Design review of a minibinder against Curtobacterium MutT

An isoleucine between an arginine and a histidine marks the binding site on the target, DNA mismatch repair protein MutT from an unclassified Curtobacterium. It sits in a loop, and the site extends across neighboring strands to another loop carrying a phenylalanine and a proline.

Target sequence: MEYTDYDTRLAAYGVITEGERVLLARLRFPDAGTWTLPGGGVEFDETVEQAVVREVREETGLEAAVGPLLGVRHHIVPAERRIHANGRAMKAVQVVFRASVTGGALRHEEDGTTDEARWIPIAELPHHRHGLLVPIALGWAGALTR

The starting design is a helical minibinder of 73 residues: SAEEERYLQILRRFLEAQVAAGEITPAEKEELMDYFRRLAAEGGARALKLFIDQSNYMGGLPPRELLARIRAQ

Predicted complex (target, then binder):
């Protein structure tokens, strides 16, 4: 399969910790109630760092400064699981940065893909349904050994 | 609305393919369509669009997993 035979989605995320807590957003769709890192698709006219800042603002109400790259991973969405994608599989590329809060006030996104933003104690993550990227990225950030 | 109906037809065609593949039954397809109609009633065409887009980006829509979550609510 050549790179022109499948779709690619570039997404960028921030790992934002404060003490023993991590900033997460709760998904509305399709896996409602699942906690994930703030982030999302990179728009055509922005950088990956700008996407992190925009998504943090949209999903959490907070202003963020983007720090170092923590890691990159991908996953595949098979064509049969895609809705109205013209029979094309997708490679989802996730770029993850450390980030920090510089301002704003925590609020929940309205009319978006998330419905709540929260500082969650890292030790409590096993008690919250969360995306696979969350513990992976916390590990990259050195936060899981705390 | 016409836009809501368009997204519902897109979702129905996807689910019809899942029935044909043996992943769900016709009754389960209608249960999922009822869920999508409720989603549309609560959030309009935009909610359906967001569902479709997010599903495509997060790993696709596994219909049995979605059914399980709907039934648990």

The isoleucine is target I83, which binder helices 1 and 3 both approach. Helix 3 also lies against target F29 and P30 and reaches the strands at target R9 and M90. All structures and binding effects described here are computed predictions, and none comes from an experiment.

1. The first candidate carries N56→H in helix 3, where the asparagine rests against target R82 and I83 and hydrogen-bonds to the I83 backbone. It ranks lower than the starting design, which remains the running best. The histidine keeps the hydrogen bond but leans on target M90 instead, so the loss of packing against the loop may be the cost.

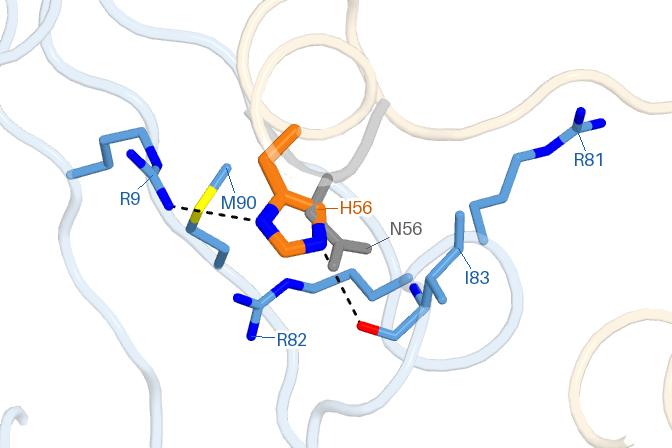
N56→H near target R82, I83 and M90, with the old side chain gray, the new one orange and target residues blue. Throughout, dashed lines are the polar contacts of just the one model drawn; the discussion ignores those that don't recur across predictions.

2. N56→D + Y57→Q + L61→F alters the same asparagine, a tyrosine lying against target R9 and M90, and a loop leucine that touches target I83 and shares a backbone hydrogen bond with R81. The set is predicted to destabilize the complex and is dropped. Binder F61 preserves the leucine's contacts, but D56 loses target I83 and Q57 loses target M90. Thinner packing along helix 3 is a plausible cause, though no substitution is isolated.

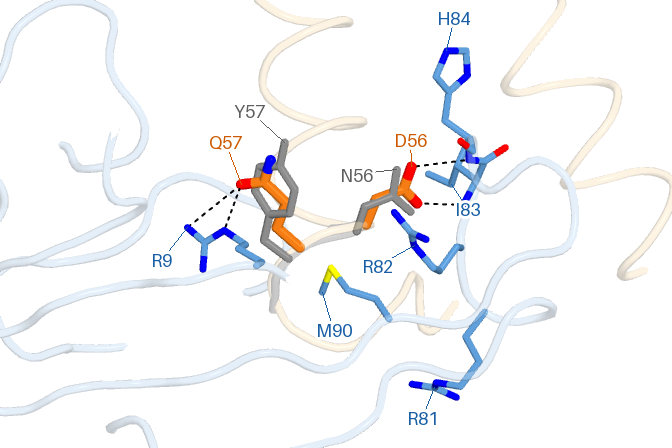
N56→D + Y57→Q beside target R9, R82, I83 and M90.

3. In Q54→H + S55→V + G60→A, the glutamine starts against target F29, P30 and T113, while the serine and glycine only graze the target. This candidate ranks lower. Binder V55 reaches target I83, and H54 sits against target L27 and P30. Helix 1 meanwhile loses contacts with target E80 and R81, which may outweigh the added packing.

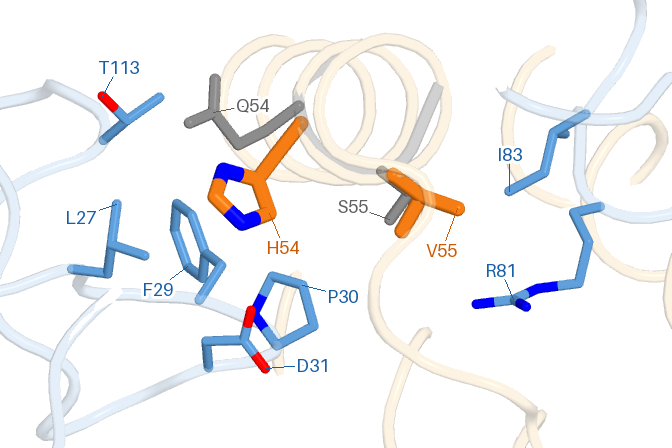
Q54→H + S55→V among target L27, F29, P30, I83 and T113.

4. R46→Y + F51→Y + S55→W replaces that serine, an arginine hydrogen-bonded to the backbone of target D111, and a phenylalanine lying on target F29 and P30. The prediction is a destabilized complex. Binder Y51 keeps its partners, but Y46 loses the hydrogen bond. W55 touches target P30 and I83 and bonds to the R81 backbone, while binder L11 comes away from I83. Either loss could contribute.

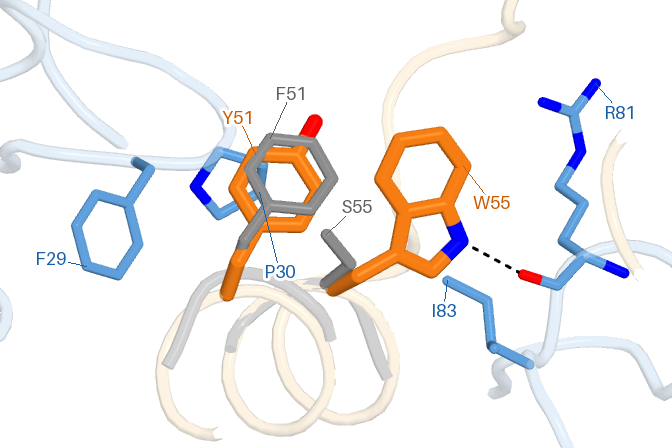
S55→W + F51→Y with target F29, P30, R81 and I83.

5. S55→M changes only the serine, which barely reaches target P30 and I83. The ranking is essentially unchanged, and the starting design stays. Methionine packs against both residues, but binder L11 again loses target I83, suggesting that one hydrophobic contact is traded for another.

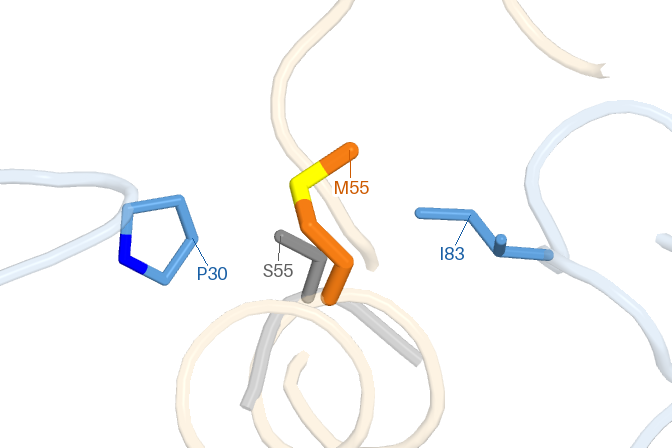
S55→M beside target P30 and I83.

6. F51→N puts a small polar side chain in place of the ring covering target F29 and P30. It ranks lower. The asparagine retains only F29, and a new hydrogen bond from binder Q54 to that residue's backbone does not compensate. Phenylalanine and proline offer broad nonpolar faces, which an aromatic ring probably covers better than an amide.

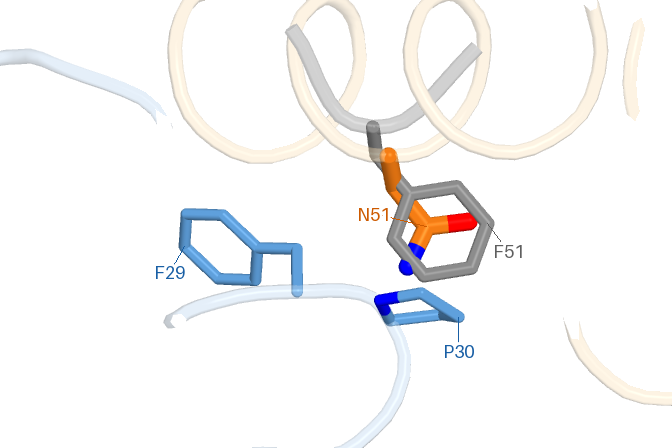
F51→N next to target F29 and P30.

7. L11→F + Y57→E changes a helix 1 leucine touching target I83 and the tyrosine on target R9 and M90. The pair is predicted to stabilize the complex and becomes the running best. Binder F11 stays on target I83, now joined by binder I10 and F51, although N56 loses its bond there. E57 forms a salt bridge with target R9, hydrogen bonds with Y13 and Q94, and a backbone hydrogen bond with H75. A carboxylate seems well suited to this cluster of donors, but its share cannot be separated from the phenylalanine's.

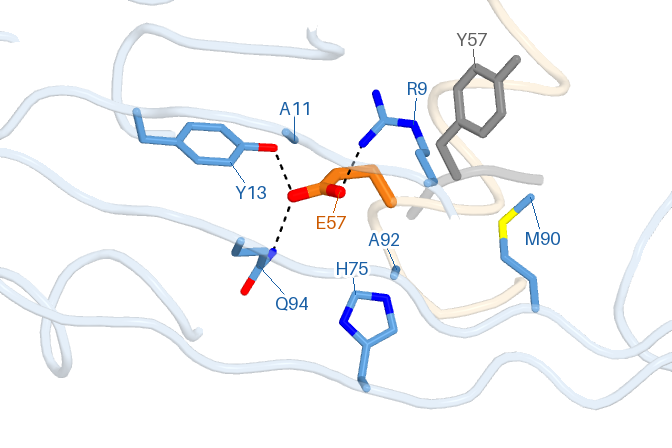
Y57→E among target R9, Y13, H75, M90 and Q94.

8. N56→H returns on the new running best, where the asparagine touches target M90 and makes a backbone hydrogen bond with target H75. The candidate ranks lower and is set aside. Histidine keeps both contacts and adds target R82. However, binder I10, I52 and E57 lose packing on target I83, H84 and R9 respectively, so fitting the ring may disturb the surrounding interface in this background.

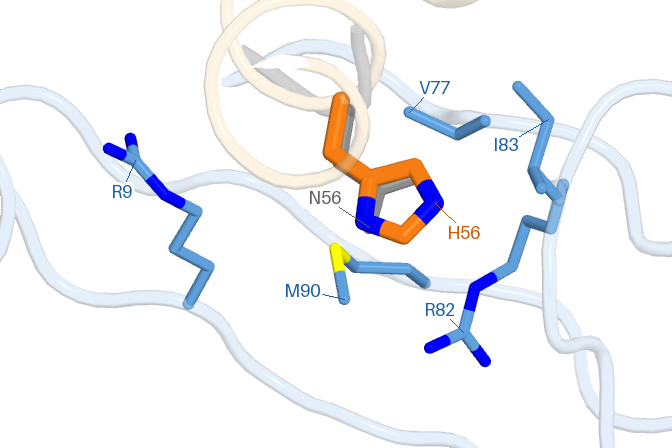
N56→H with target R9, V77, R82, I83 and M90.

9. I10→E + R46→A + L50→M replaces an isoleucine on target I83 and H84, the arginine bonded to target D111, and a leucine against target F29, G112 and T113. It ranks far lower. Binder M50 keeps the leucine's partners, whereas E10 retains only target H84 and A46 has no steady contact. Losing the D111 bond is one likely contributor, since alanine has no side-chain donor.

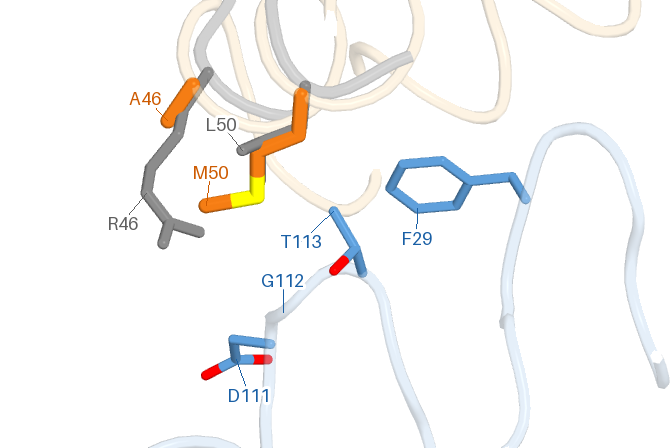
L50→M + R46→A near target F29, D111, G112 and T113.

10. L61→F enlarges the loop leucine, which in the running best touches target P30. The candidate ranks about level and is not kept. The phenylalanine contacts target I83 instead, and its backbone bonds to that of target R81, apparently an even exchange between the two target loops.

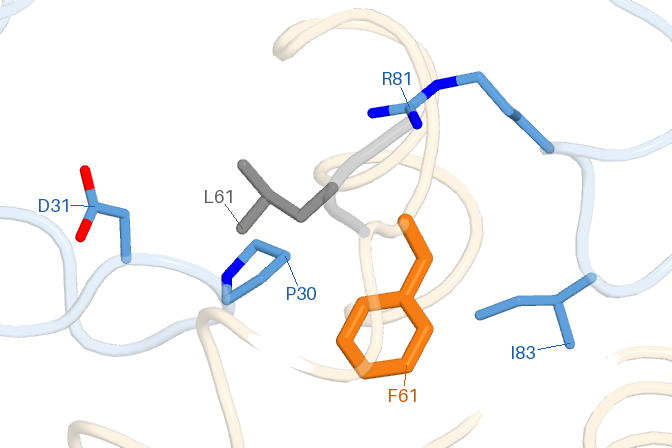
L61→F with target P30, D31, R81 and I83.

11. I10→S shrinks the helix 1 residue that lies against target I83 and H84. Predicted stability hardly moves, and the running best stands. Serine keeps contact with H84 and hydrogen-bonds to it, and binder Y7 also reaches that histidine. Losses elsewhere, including the bond from binder Q18 to target E80, may cancel these gains. Position 10 appears not to need a hydrophobic side chain.

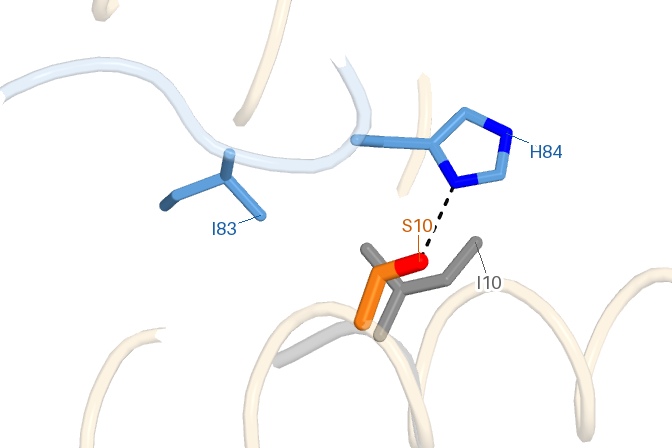
I10→S beside target I83 and H84.

12. L50→M + Q54→D + E57→M changes the leucine on target F29, G112 and T113, the glutamine on target L27 and P30, and the glutamate bonded to target R9, Y13 and Q94. A large destabilization is predicted. Binder M57 packs against target R9, A11 and A92 but lacks the salt bridge and side-chain hydrogen bonds, and D54 touches only target T113. The missing polar network is a likely cause, with the other substitutions possibly adding to it.

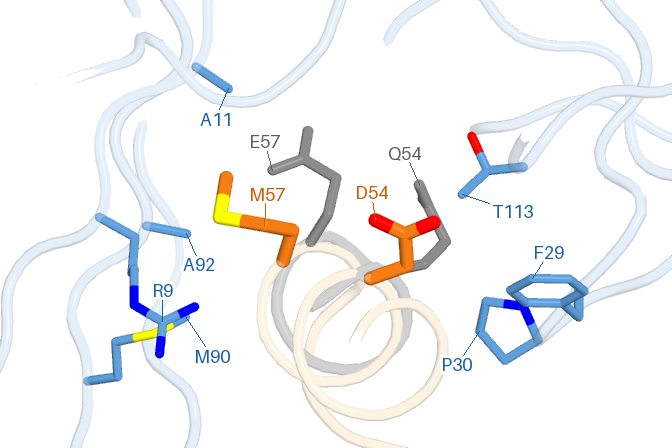
E57→M + Q54→D among target R9, A11, P30, A92 and T113.

13. L39→D + R46→W replaces a helix 2 leucine on target F29 and the arginine bonded to the target D111 backbone. This pair ranks far below the running best. Tryptophan lies against target D111 and G112 without the hydrogen bond, and aspartate puts a negative charge against the F29 ring. Both are chemically plausible penalties, and the candidate does not distinguish them.

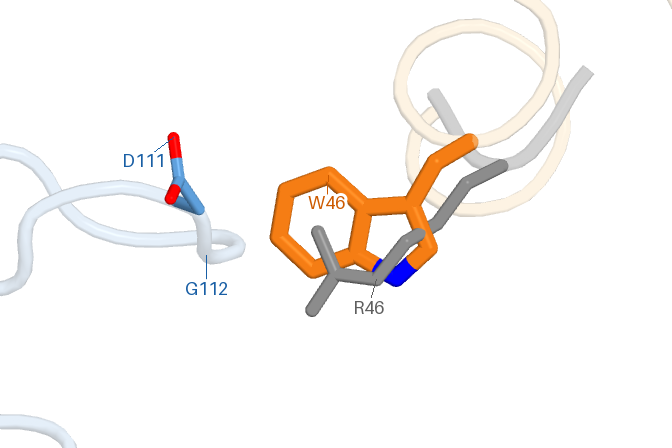
R46→W next to target D111 and G112.

14. I10→F + Q18→H + E57→F alters the isoleucine on target I83 and H84, a glutamine bonded to the target E80 backbone, and the glutamate paired with target R9. The combination is predicted to destabilize the complex greatly. Binder F10 keeps only target H84, and H18 loses the bond. F57 contacts target R9, A11 and G41, again suggesting that nonpolar bulk is a poor replacement for the carboxylate, although the helix 1 changes may share the blame.

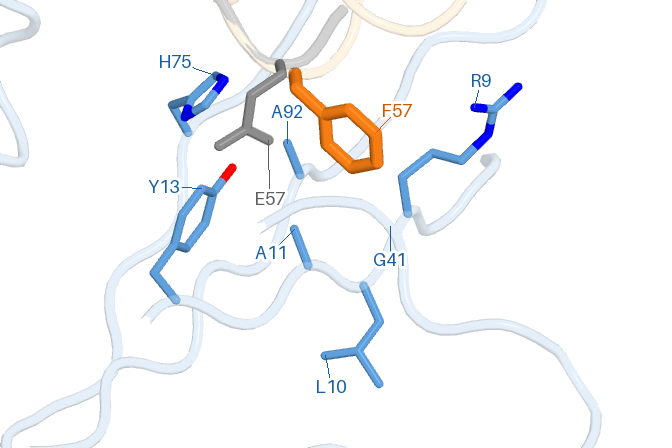
E57→F among target R9, A11, Y13, G41 and H75.

15. F51→Y + M58→E + R69→H changes the ring on target F29, P30 and I83, a methionine on target L27 and P30, and a helix 4 arginine that pairs with target D31 while lying close to R129. It ranks lower. Binder Y51 and E58 both lose target P30, which H69 now touches. The D31 salt bridge disappears, as does one between binder D53 and target R9. These losses, and a charge beside target L27, may outweigh a new salt bridge from binder R46 to target D111.

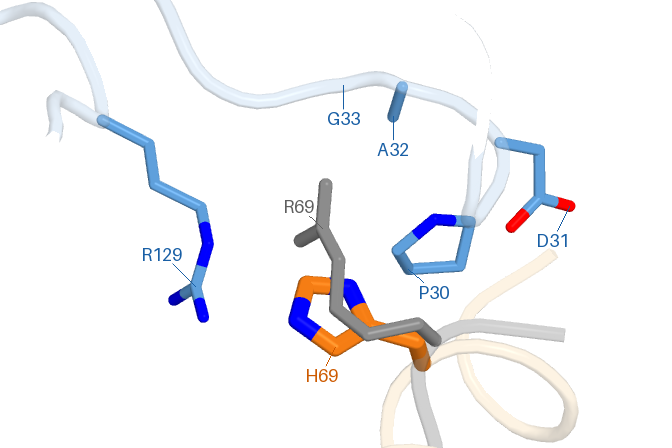
R69→H near target P30, D31 and R129.

16. F11→L + F14→L + I52→L converts three binder residues around target I83 to leucine; F14 also touches target R81 and R82, and I52 touches target H84. The candidate ranks far lower. Its placement on the target is too uncertain for contacts to explain the result. Since leucine is also hydrophobic, side-chain shape may matter here, either for gripping the loop or for holding the binder's helices together.

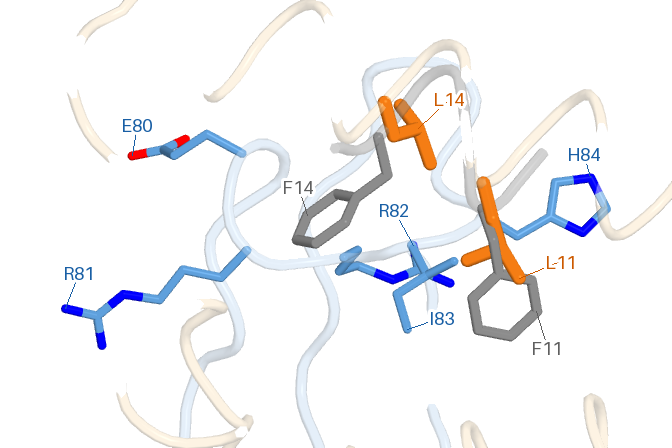
F14→L + F11→L, laid onto the earlier design's pose, beside target R81, R82, I83 and H84.

17. I10→D + N56→H + L61→F replaces the isoleucine on target I83 and H84, the asparagine at target H75 and M90, and the leucine on target P30. It ranks higher, and all three substitutions are carried forward. Binder D10 touches target H84 and A85, and F61 lies on target P30 and D31. H56 keeps the H75 bond, packs against target V77, R82, I83 and M90, and hydrogen-bonds to the I83 backbone. Alone, N56→H ranks lower and L61→F is neutral, so the substitutions may cooperate to seat the histidine, or I10→D, never tested alone, may supply the gain.

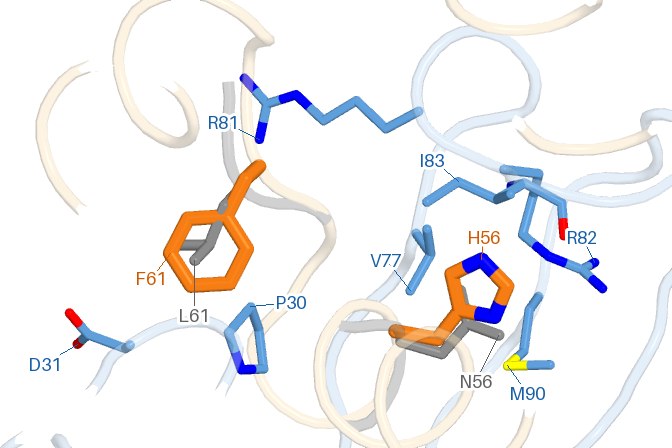
N56→H + L61→F among target P30, D31, V77, R82, I83 and M90.

18. S55→Y is made on this new running best, where the serine still only brushes target P30 and I83. It is predicted to stabilize the complex and is kept. Tyrosine packs against I83, binder M58 gains target P30, and binder G60 gains a backbone hydrogen bond with target R81. The ring probably fills spare room without displacing binder residue 11, which loses I83 in the tryptophan and methionine candidates. Those come from the starting design, so the background may matter as much as the side chain.

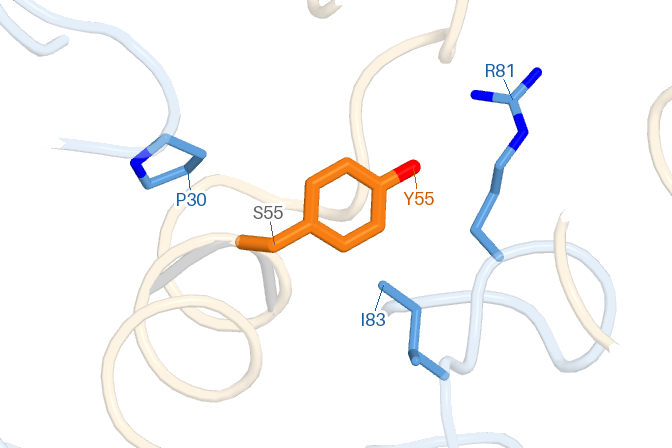
S55→Y beside target P30, R81 and I83.

Candidate 18 is the best design overall. It carries I10→D + L11→F + S55→Y + N56→H + Y57→E + L61→F, ranks far higher than the start, and has a confidently predicted interface.

Final sequence: SAEEERYLQDFRRFLEAQVAAGEITPAEKEELMDYFRRLAAEGGARALKLFIDQYHEMGGFPPRELLARIRAQ

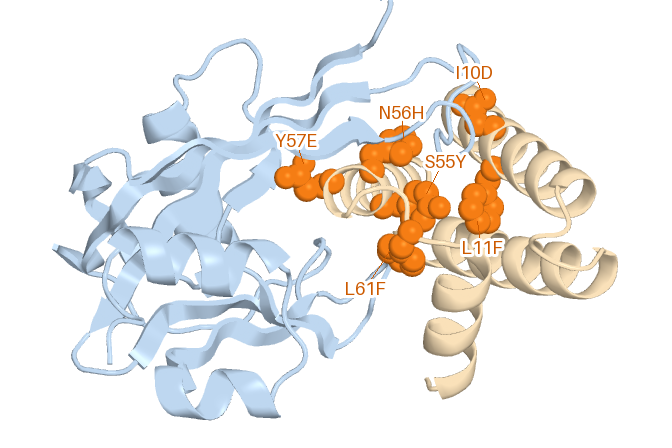
The whole final complex, with the target pale blue, the binder pale orange and side chains that differ from the start as orange spheres.

The predictions favor a binder that surrounds target I83 with closely fitted, largely aromatic side chains: binder F11, F14, I52 and Y55. On the target's strands they favor polar chemistry, with glutamate at binder position 57 meeting target R9, Y13 and Q94, and binder D53 also pairing with R9. The target patch of L27, F29 and P30 suits nonpolar cover from an aromatic ring at binder position 51, supported by L39, L50 and M58. At the edges, the best design keeps binder Q18 and R46 bonded to the backbones of target E80 and D111, and binder R69 paired with target D31. Binder position 10 accepts a small polar residue, while H56 is favored only in the company of D10 and F61.

The predictions argue against a small polar residue at binder position 51 and against introducing H56 alone. With less certainty, because the substitutions come in groups, they also disfavor hydrophobic residues at 57, removal of R46, acidic residues at 39 or 58 against the nonpolar patch, and leucines in place of the side chains that enclose target I83.